User: Here is the target, a BolA family transcriptional regulator from Gammaproteobacteria, or possibly one domain of it: MNEQDLMQRIKEIYPDAEISVAGESCSFEVNVTTPAFADMKSLQRQRSILTLFNQEIASGELHALTIRAKTPDEVAAS

And here is the starting nanobody: QVQLVESVGGLVQPGDSLRLSCAASGPFFSDLDVAWFRQVPGKEREFVSHISADGGTNYADSVEGRFTISRDSAKRTVYLQMNTLAPEDTAAYYCAAIIYVDDDYDKASLYVSWGQGTLVTVSS

Structure prediction before any mutation:
């Protein structure tokens, strides 16, 4: 699993998201920013992204994924 | 890698109780939905019970009131307490896991990690 694969899979469910990815091999950190999160609680946002990688987590291809999911307004306020 | 190991099952008499455990190793235990399925040779796997990552529980009608599913995060283990066992409960029992499942918790095809199974025999 590489950074491009992570970004592409997330973009399929949040096509307007701004995504940055750090890490490599089997451990990644993703920052996902989209107005689509406005009606979602933080846990719902993280779950929607984490479920995309069930197969890779089960197989051990992905060992760790840290998810920071915010709206553009939340990013601006921080 | 997510790995699941069931406890040793057993041979019991009708009306007895037995507790199965499913020990999980690997990452993301707190995000796992875990279910028990059972299978009699020659039949499809049958849903038994489910516990969500958040602690919500669901049961098949045939076991509700007799079986209790629970989880212990410190031991990274899910338990199935089986009370009032009957011969029709005889089967191979499997634990299965997936990161978050919604309404389809009773669909075996959705689960991505599986234990090797353990045999429970209730004498007739």
């Amino acid at each position: 699993m590489n950074e491009q694969d992570l970004m592409q899979r997330i973009k399929e469910i949040y096509p307007d998201a701004e995504i940055s990815v750090a890490g490599e091999s089997c451990s990644f950190e993703v920052n996902v920013t989209t107005p689509a999160f406005a009606d979602m609680k933080s846990l719902q946002r993280q779950r929607s992204i984490l479920t995309l990688f069930n197969q890779e987590i089960a197989s051990g291809e992905l060992h760790a994924l840290t998810i920071r999911a915010k709206t553009p307004d939340e990013v601006a306020a921080s | 890698q997510v790995q699941l190991v069931e406890s040793v099952g057993g041979l019991v008499q009708p009306g007895d109780s037995l507790r199965l455990s499913c020990a999980a190793s690997g990452p993301f235990f707190s995000d796992l939905d875990v279910a028990w399925f059972r299978q009699v040779p020659g039949k499809e796997r049958e849903f038994v019970s489910h516990i969500s990552a958040d602690g919500g529980t669901n049961y098949a009608d045939s076991v509700e009131g007799r079986f209790t599913i629970s989880r212990d995060s410190a031991k990274r283990t899910v338990y199935l307490q089986m009370n009032t066992l009957a011969p029709e409960d005889t089967a191979a029992y499997y634990c299965a896991a997936i990161i978050y499942v919604d309404d389809d918790y009773d669909k075996a095809s959705l689960y991505v990690s599986w234990g090797q199974g353990t045999l429970v025999t209730v004498s007739s």

How does it sit on the target?

Reply: All structures and binding changes here are computed, with nothing measured in a lab. Numbering runs sequentially along each chain, without an antibody scheme.

The nanobody lies mostly against a helical surface. In CDR1, F28 packs on target L50, I57 and A64, and D31 on L50. In CDR2, D54 forms a salt bridge with target R47. CDR3 sets I98, I99, Y100 and V112 along the target between R47 and A58, while framework residues Q1 and V2 meet target I57 to S59.

User: The first round is V112W, in CDR3, where the valine rests on target Q55 and A58. What happens?

Reply: The mutation is predicted to be harmful. The complex has no reliable pose, so new contacts are unknown, but tryptophan may be too bulky here. The start remains the working design.

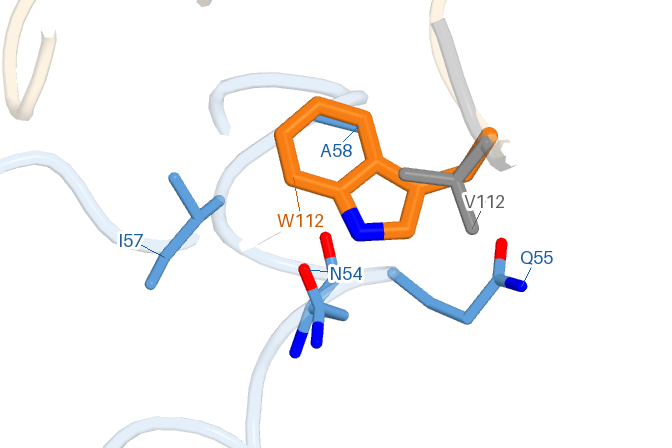
V112W laid onto the earlier pose near target Q55 and A58, with the old side chain gray, the new one orange and target residues blue. Here and below, any dashes link polar atoms that lie close in one sampled model; some don't hold up in repeat predictions, and the text doesn't count them.

User: What about F28L? That CDR1 ring touches target L50, I57 and A64.

Reply: Predicted binding is reduced, and the nanobody's placement becomes uncertain. Leucine is hydrophobic too, but may cover this patch less well than a broad ring. F28 stays.

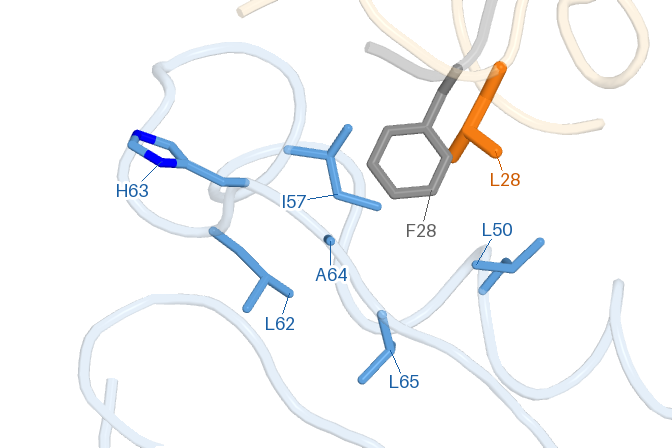
F28L beside target L50, I57 and A64.

User: Suppose I98L and I99E come together in CDR3. Both isoleucines touch target N54, and I99 also packs on L50 and I57 and hydrogen-bonds to N54 through its backbone.

Reply: The pair is predicted to be harmful and is dropped. No dependable pose emerges. A charge against hydrophobic L50 and I57 could be costly, though the mutations cannot be judged separately.

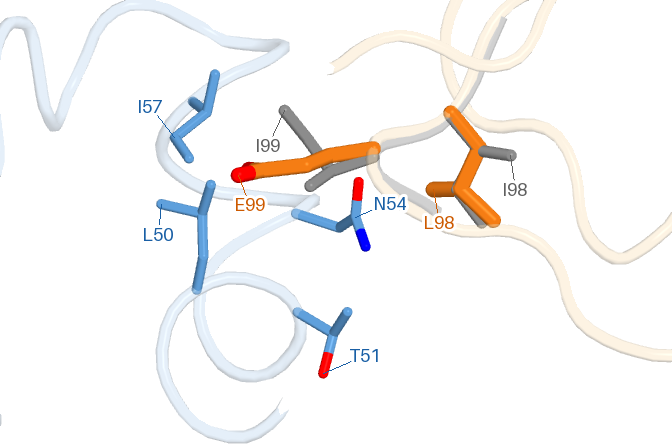
I98L and I99E laid onto the earlier pose near target L50, N54 and I57.

User: And F28W, replacing the ring on target L50, I57 and A64?

Reply: It is predicted to be harmless, with no clear gain, so F28 stays. Tryptophan keeps I57 and A64 but trades L50 for H63, perhaps an even exchange.

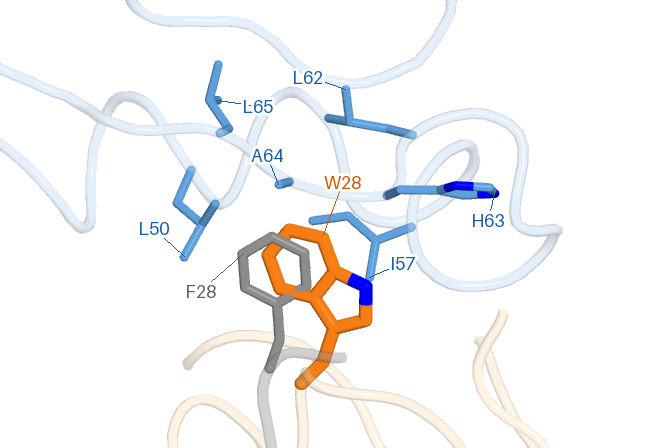
F28W among target L50, I57, H63 and A64.

User: How does I99T fare, where isoleucine meets target L50, N54 and I57?

Reply: It reduces predicted binding and leaves the pose unresolved. Threonine branches like isoleucine, but is shorter and polar, probably a poorer match for L50 and I57. I99 is kept.

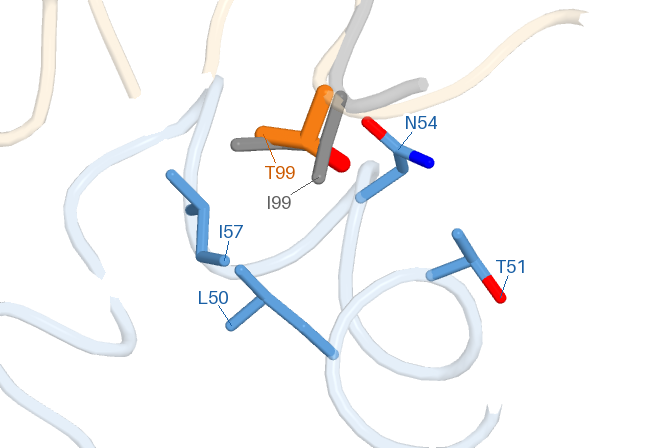
I99T laid onto the earlier pose by target L50, N54 and I57.

User: S113 in CDR3 only grazes target A58. What does S113R do?

Reply: It is predicted to be harmful, so serine stays. No convincing pose results, and the serine's faint contact does not explain why.

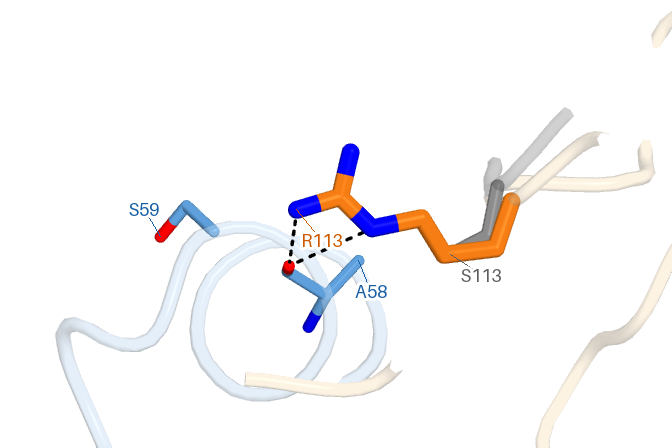
S113R near target A58 and S59.

User: What if F28N replaces the ring lying on target L50, I57 and A64?

Reply: Predicted binding is reduced, with no settled pose. A small polar amide presumably covers this hydrophobic patch poorly. The working design is still the start.

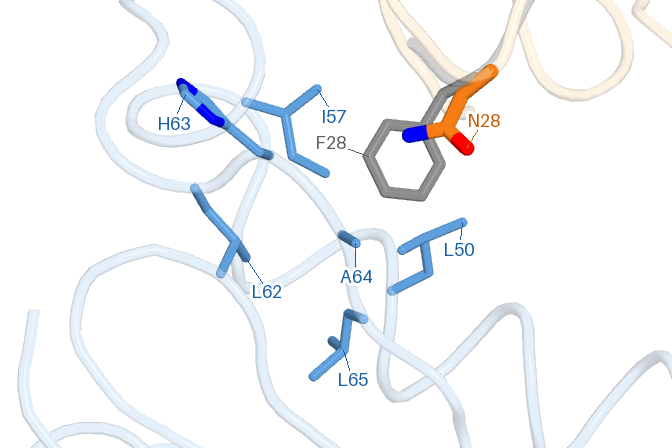
F28N laid onto the earlier pose near target L50, I57 and A64.

User: Y100 in CDR3 leans on target R47 and T51. What comes of Y100V?

Reply: Predicted binding is improved, and V100 enters the working design. Valine touches only R47, and binder F28 loses target A64, but new polar contacts appear. Binder D31 forms a salt bridge with R47, and the backbones of binder S30 and I99 hydrogen-bond to target R47 and T51 respectively. Removing the bulky ring may let both loops settle closer to the helix.

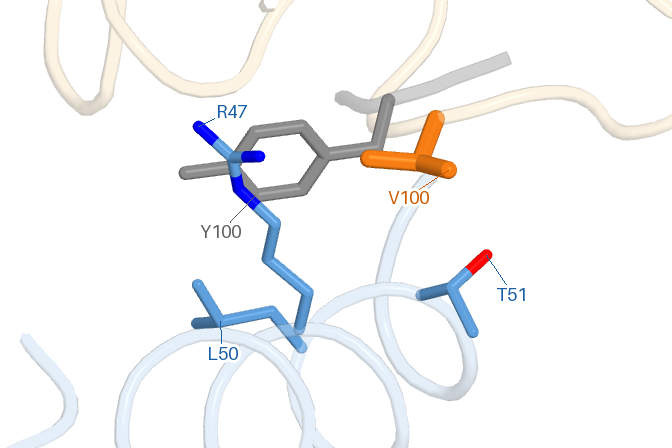
Y100V beside target R47, L50 and T51.

User: On that design, how about I99F? The isoleucine packs on target L50, N54 and I57, with backbone hydrogen bonds to T51 and N54.

Reply: It is predicted to be very harmful, and no trustworthy pose remains. A ring may not fit where the backbone lies so close to the target. I99 stays.

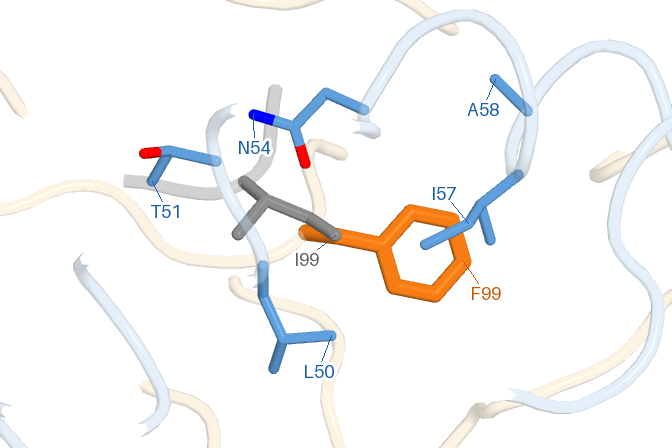
I99F near target L50, T51, N54 and I57.

User: What about D31F in CDR1, where the aspartate now pairs with target R47?

Reply: Predicted binding is greatly improved, and F31 is carried forward. The ring packs on target L43, Q46, R47 and L50, and its backbone hydrogen-bonds to R47. Binder D33 now forms a salt bridge with R47, and F28 reaches target H63 and A64. Binder S30 and D54 lose their bonds to R47, and I99 stops packing on target N54.

The likely gain is that the ring covers the leucines and the nonpolar stems of Q46 and R47, while another aspartate meets the charge.

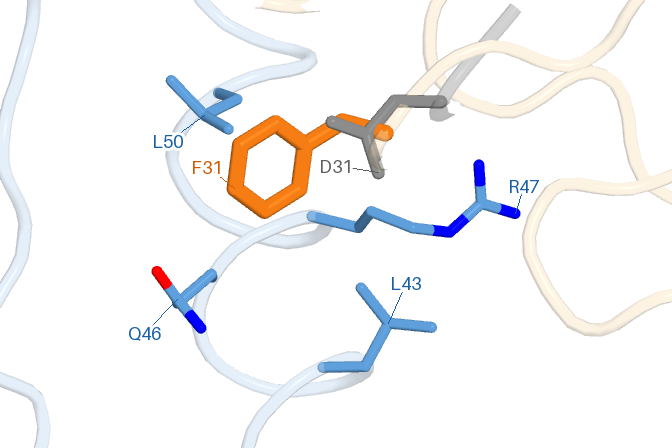
D31F against target L43, Q46, R47 and L50.

User: Now take F28W with S30R, both in CDR1. F28 touches target L50, I57, H63 and A64, while S30 just brushes L43.

Reply: Together they are predicted to be helpful, and both join the working design. W28 keeps the old contacts and adds L65 on the target's strand. R30 only skims target L43 and Q46, and binder Q1 gains a backbone hydrogen bond with the backbone of target I57. The wider ring may be responsible, but F28W alone made no clear difference in the starting design, so neither mutation can take the credit.

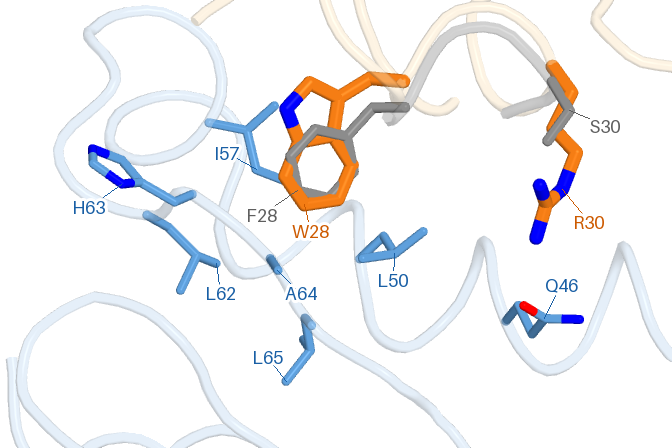
F28W and S30R with target Q46, L50, I57, H63, A64 and L65.

User: A53 in CDR2 sits against target R47. How does A53P do?

Reply: Predicted binding is essentially unchanged. Proline also packs on R47, so it seems to do the same job. The working design keeps alanine.

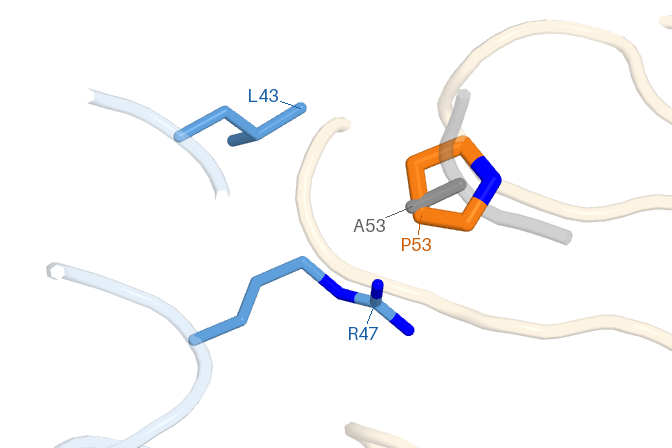
A53P near target L43 and R47.

User: And F31W with S113G? F31 covers target L43, Q46, R47 and L50, with a backbone hydrogen bond to R47, and S113 lightly touches A58.

Reply: This pair sharply reduces predicted binding and is set aside. W31 packs on the same residues but lacks the hydrogen bond, G113 makes no lasting contact, and binder A53 and I99 come off R47. The larger ring might disturb the fit around R47, although glycine could also loosen CDR3.

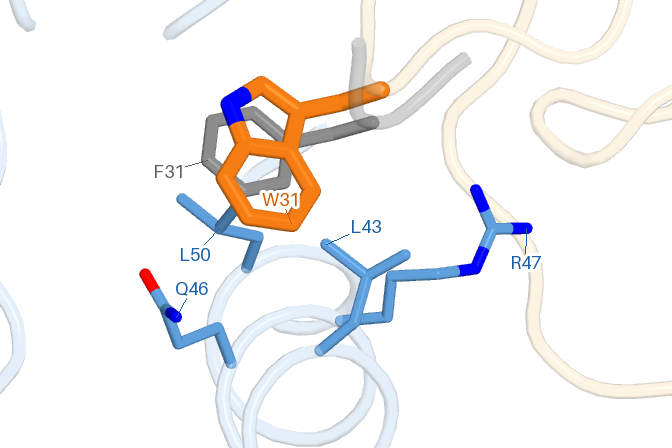
F31W beside target L43, Q46, R47 and L50.

User: What does F31N do at that same site on target L43, Q46, R47 and L50?

Reply: It is predicted to be very harmful, with no credible pose. Asparagine probably cannot replace the ring's broad nonpolar surface. F31 stays.

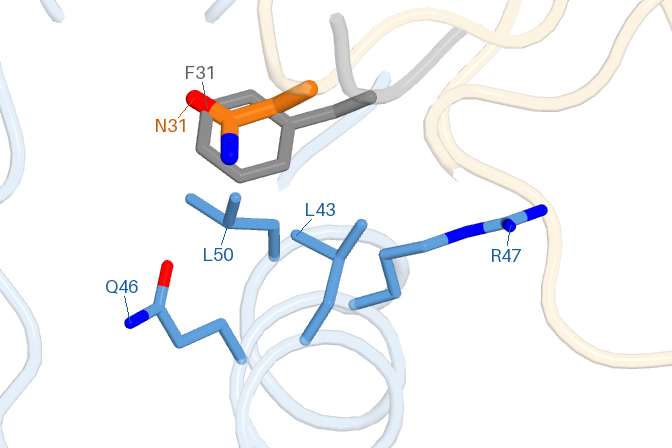
F31N near target L43, Q46, R47 and L50.

User: W28 spans target L50, I57, H63, A64 and L65. What about W28Y?

Reply: Predicted binding is reduced, so W28 is retained. Tyrosine keeps I57 and A64 and hydrogen-bonds to the target backbone at L62 and L65, but no longer packs on L50, H63 or L65. The new bonds apparently do not repay the lost packing.

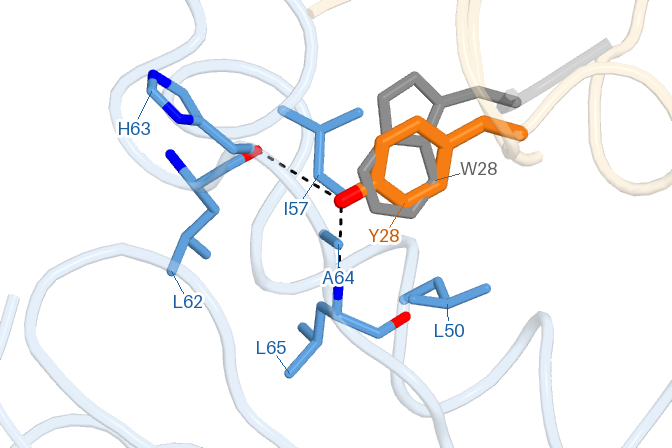
W28Y among target L50, I57, L62, A64 and L65.

User: How about I99L? The isoleucine now packs on target R47, L50, T51 and I57, and its backbone bonds to T51 and N54.

Reply: It is predicted to be very harmful, leaving the pose in doubt. Leucine has the same size but branches farther from the backbone. Along with the other substitutions here, this suggests the site needs isoleucine's shape as well as its hydrophobicity. I99 stays.

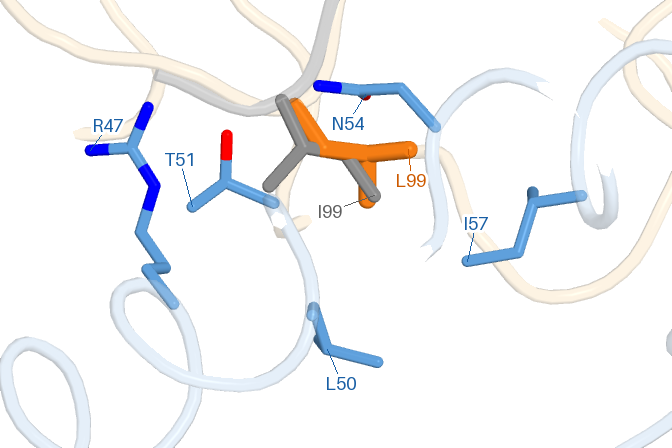
I99L near target R47, L50, T51, N54 and I57.

User: And F31L, in place of the ring on target L43, Q46, R47 and L50?

Reply: Predicted binding is greatly reduced, and F31 is kept. Leucine retains L50 and the backbone bond to R47, but loses the packing on L43, Q46 and R47. CDR3 contacts shift too: V100 gives up packing on target R47 and T51 for a backbone bond to R47, and V101 meets R47. Binder Q1 loses target G60. Leucine seems too small to span the patch.

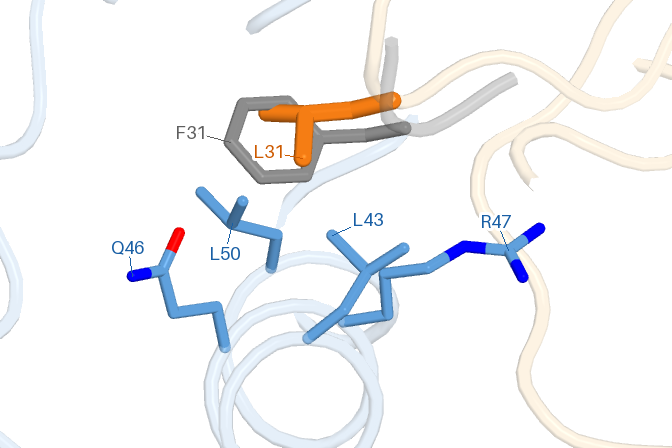
F31L beside target L43, Q46, R47 and L50.

User: Which design comes out best overall?

Reply: The one carrying F28W, S30R, D31F and Y100V: QVQLVESVGGLVQPGDSLRLSCAASGPWFRFLDVAWFRQVPGKEREFVSHISADGGTNYADSVEGRFTISRDSAKRTVYLQMNTLAPEDTAAYYCAAIIVVDDDYDKASLYVSWGQGTLVTVSS

Its predicted binding is greatly improved over the start, and its interface is modelled with confidence.

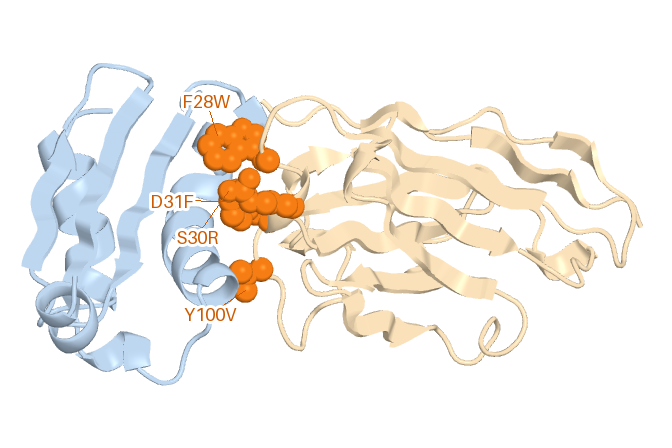
The whole final complex, with the target pale blue, the binder pale orange and side chains that differ from the start as orange spheres.

User: So what does this target want from a binder?

Reply: The predictions favor hydrophobic side chains of particular shapes at binder positions 28, 31 and 99. Position 31 suits phenylalanine, spread over target L43, Q46, R47 and L50. Position 28 suits tryptophan or phenylalanine, reaching from target L50 and I57 to the strand at A64. Position 99 suits isoleucine, with its backbone bonded to target T51 and N54.

Around that core, they favor valine over tyrosine at 100. In the best model, binder D33 pairs with target R47, I98 rests on target N54, and Q1 and V2 hold the stretch from I57 to G60.

They disfavor leucine or asparagine at 28 and 31, tyrosine at 28, every tested replacement of I99, and the bulky W112 and R113. Tryptophan at 31 is suspect too, though it appears only alongside S113G.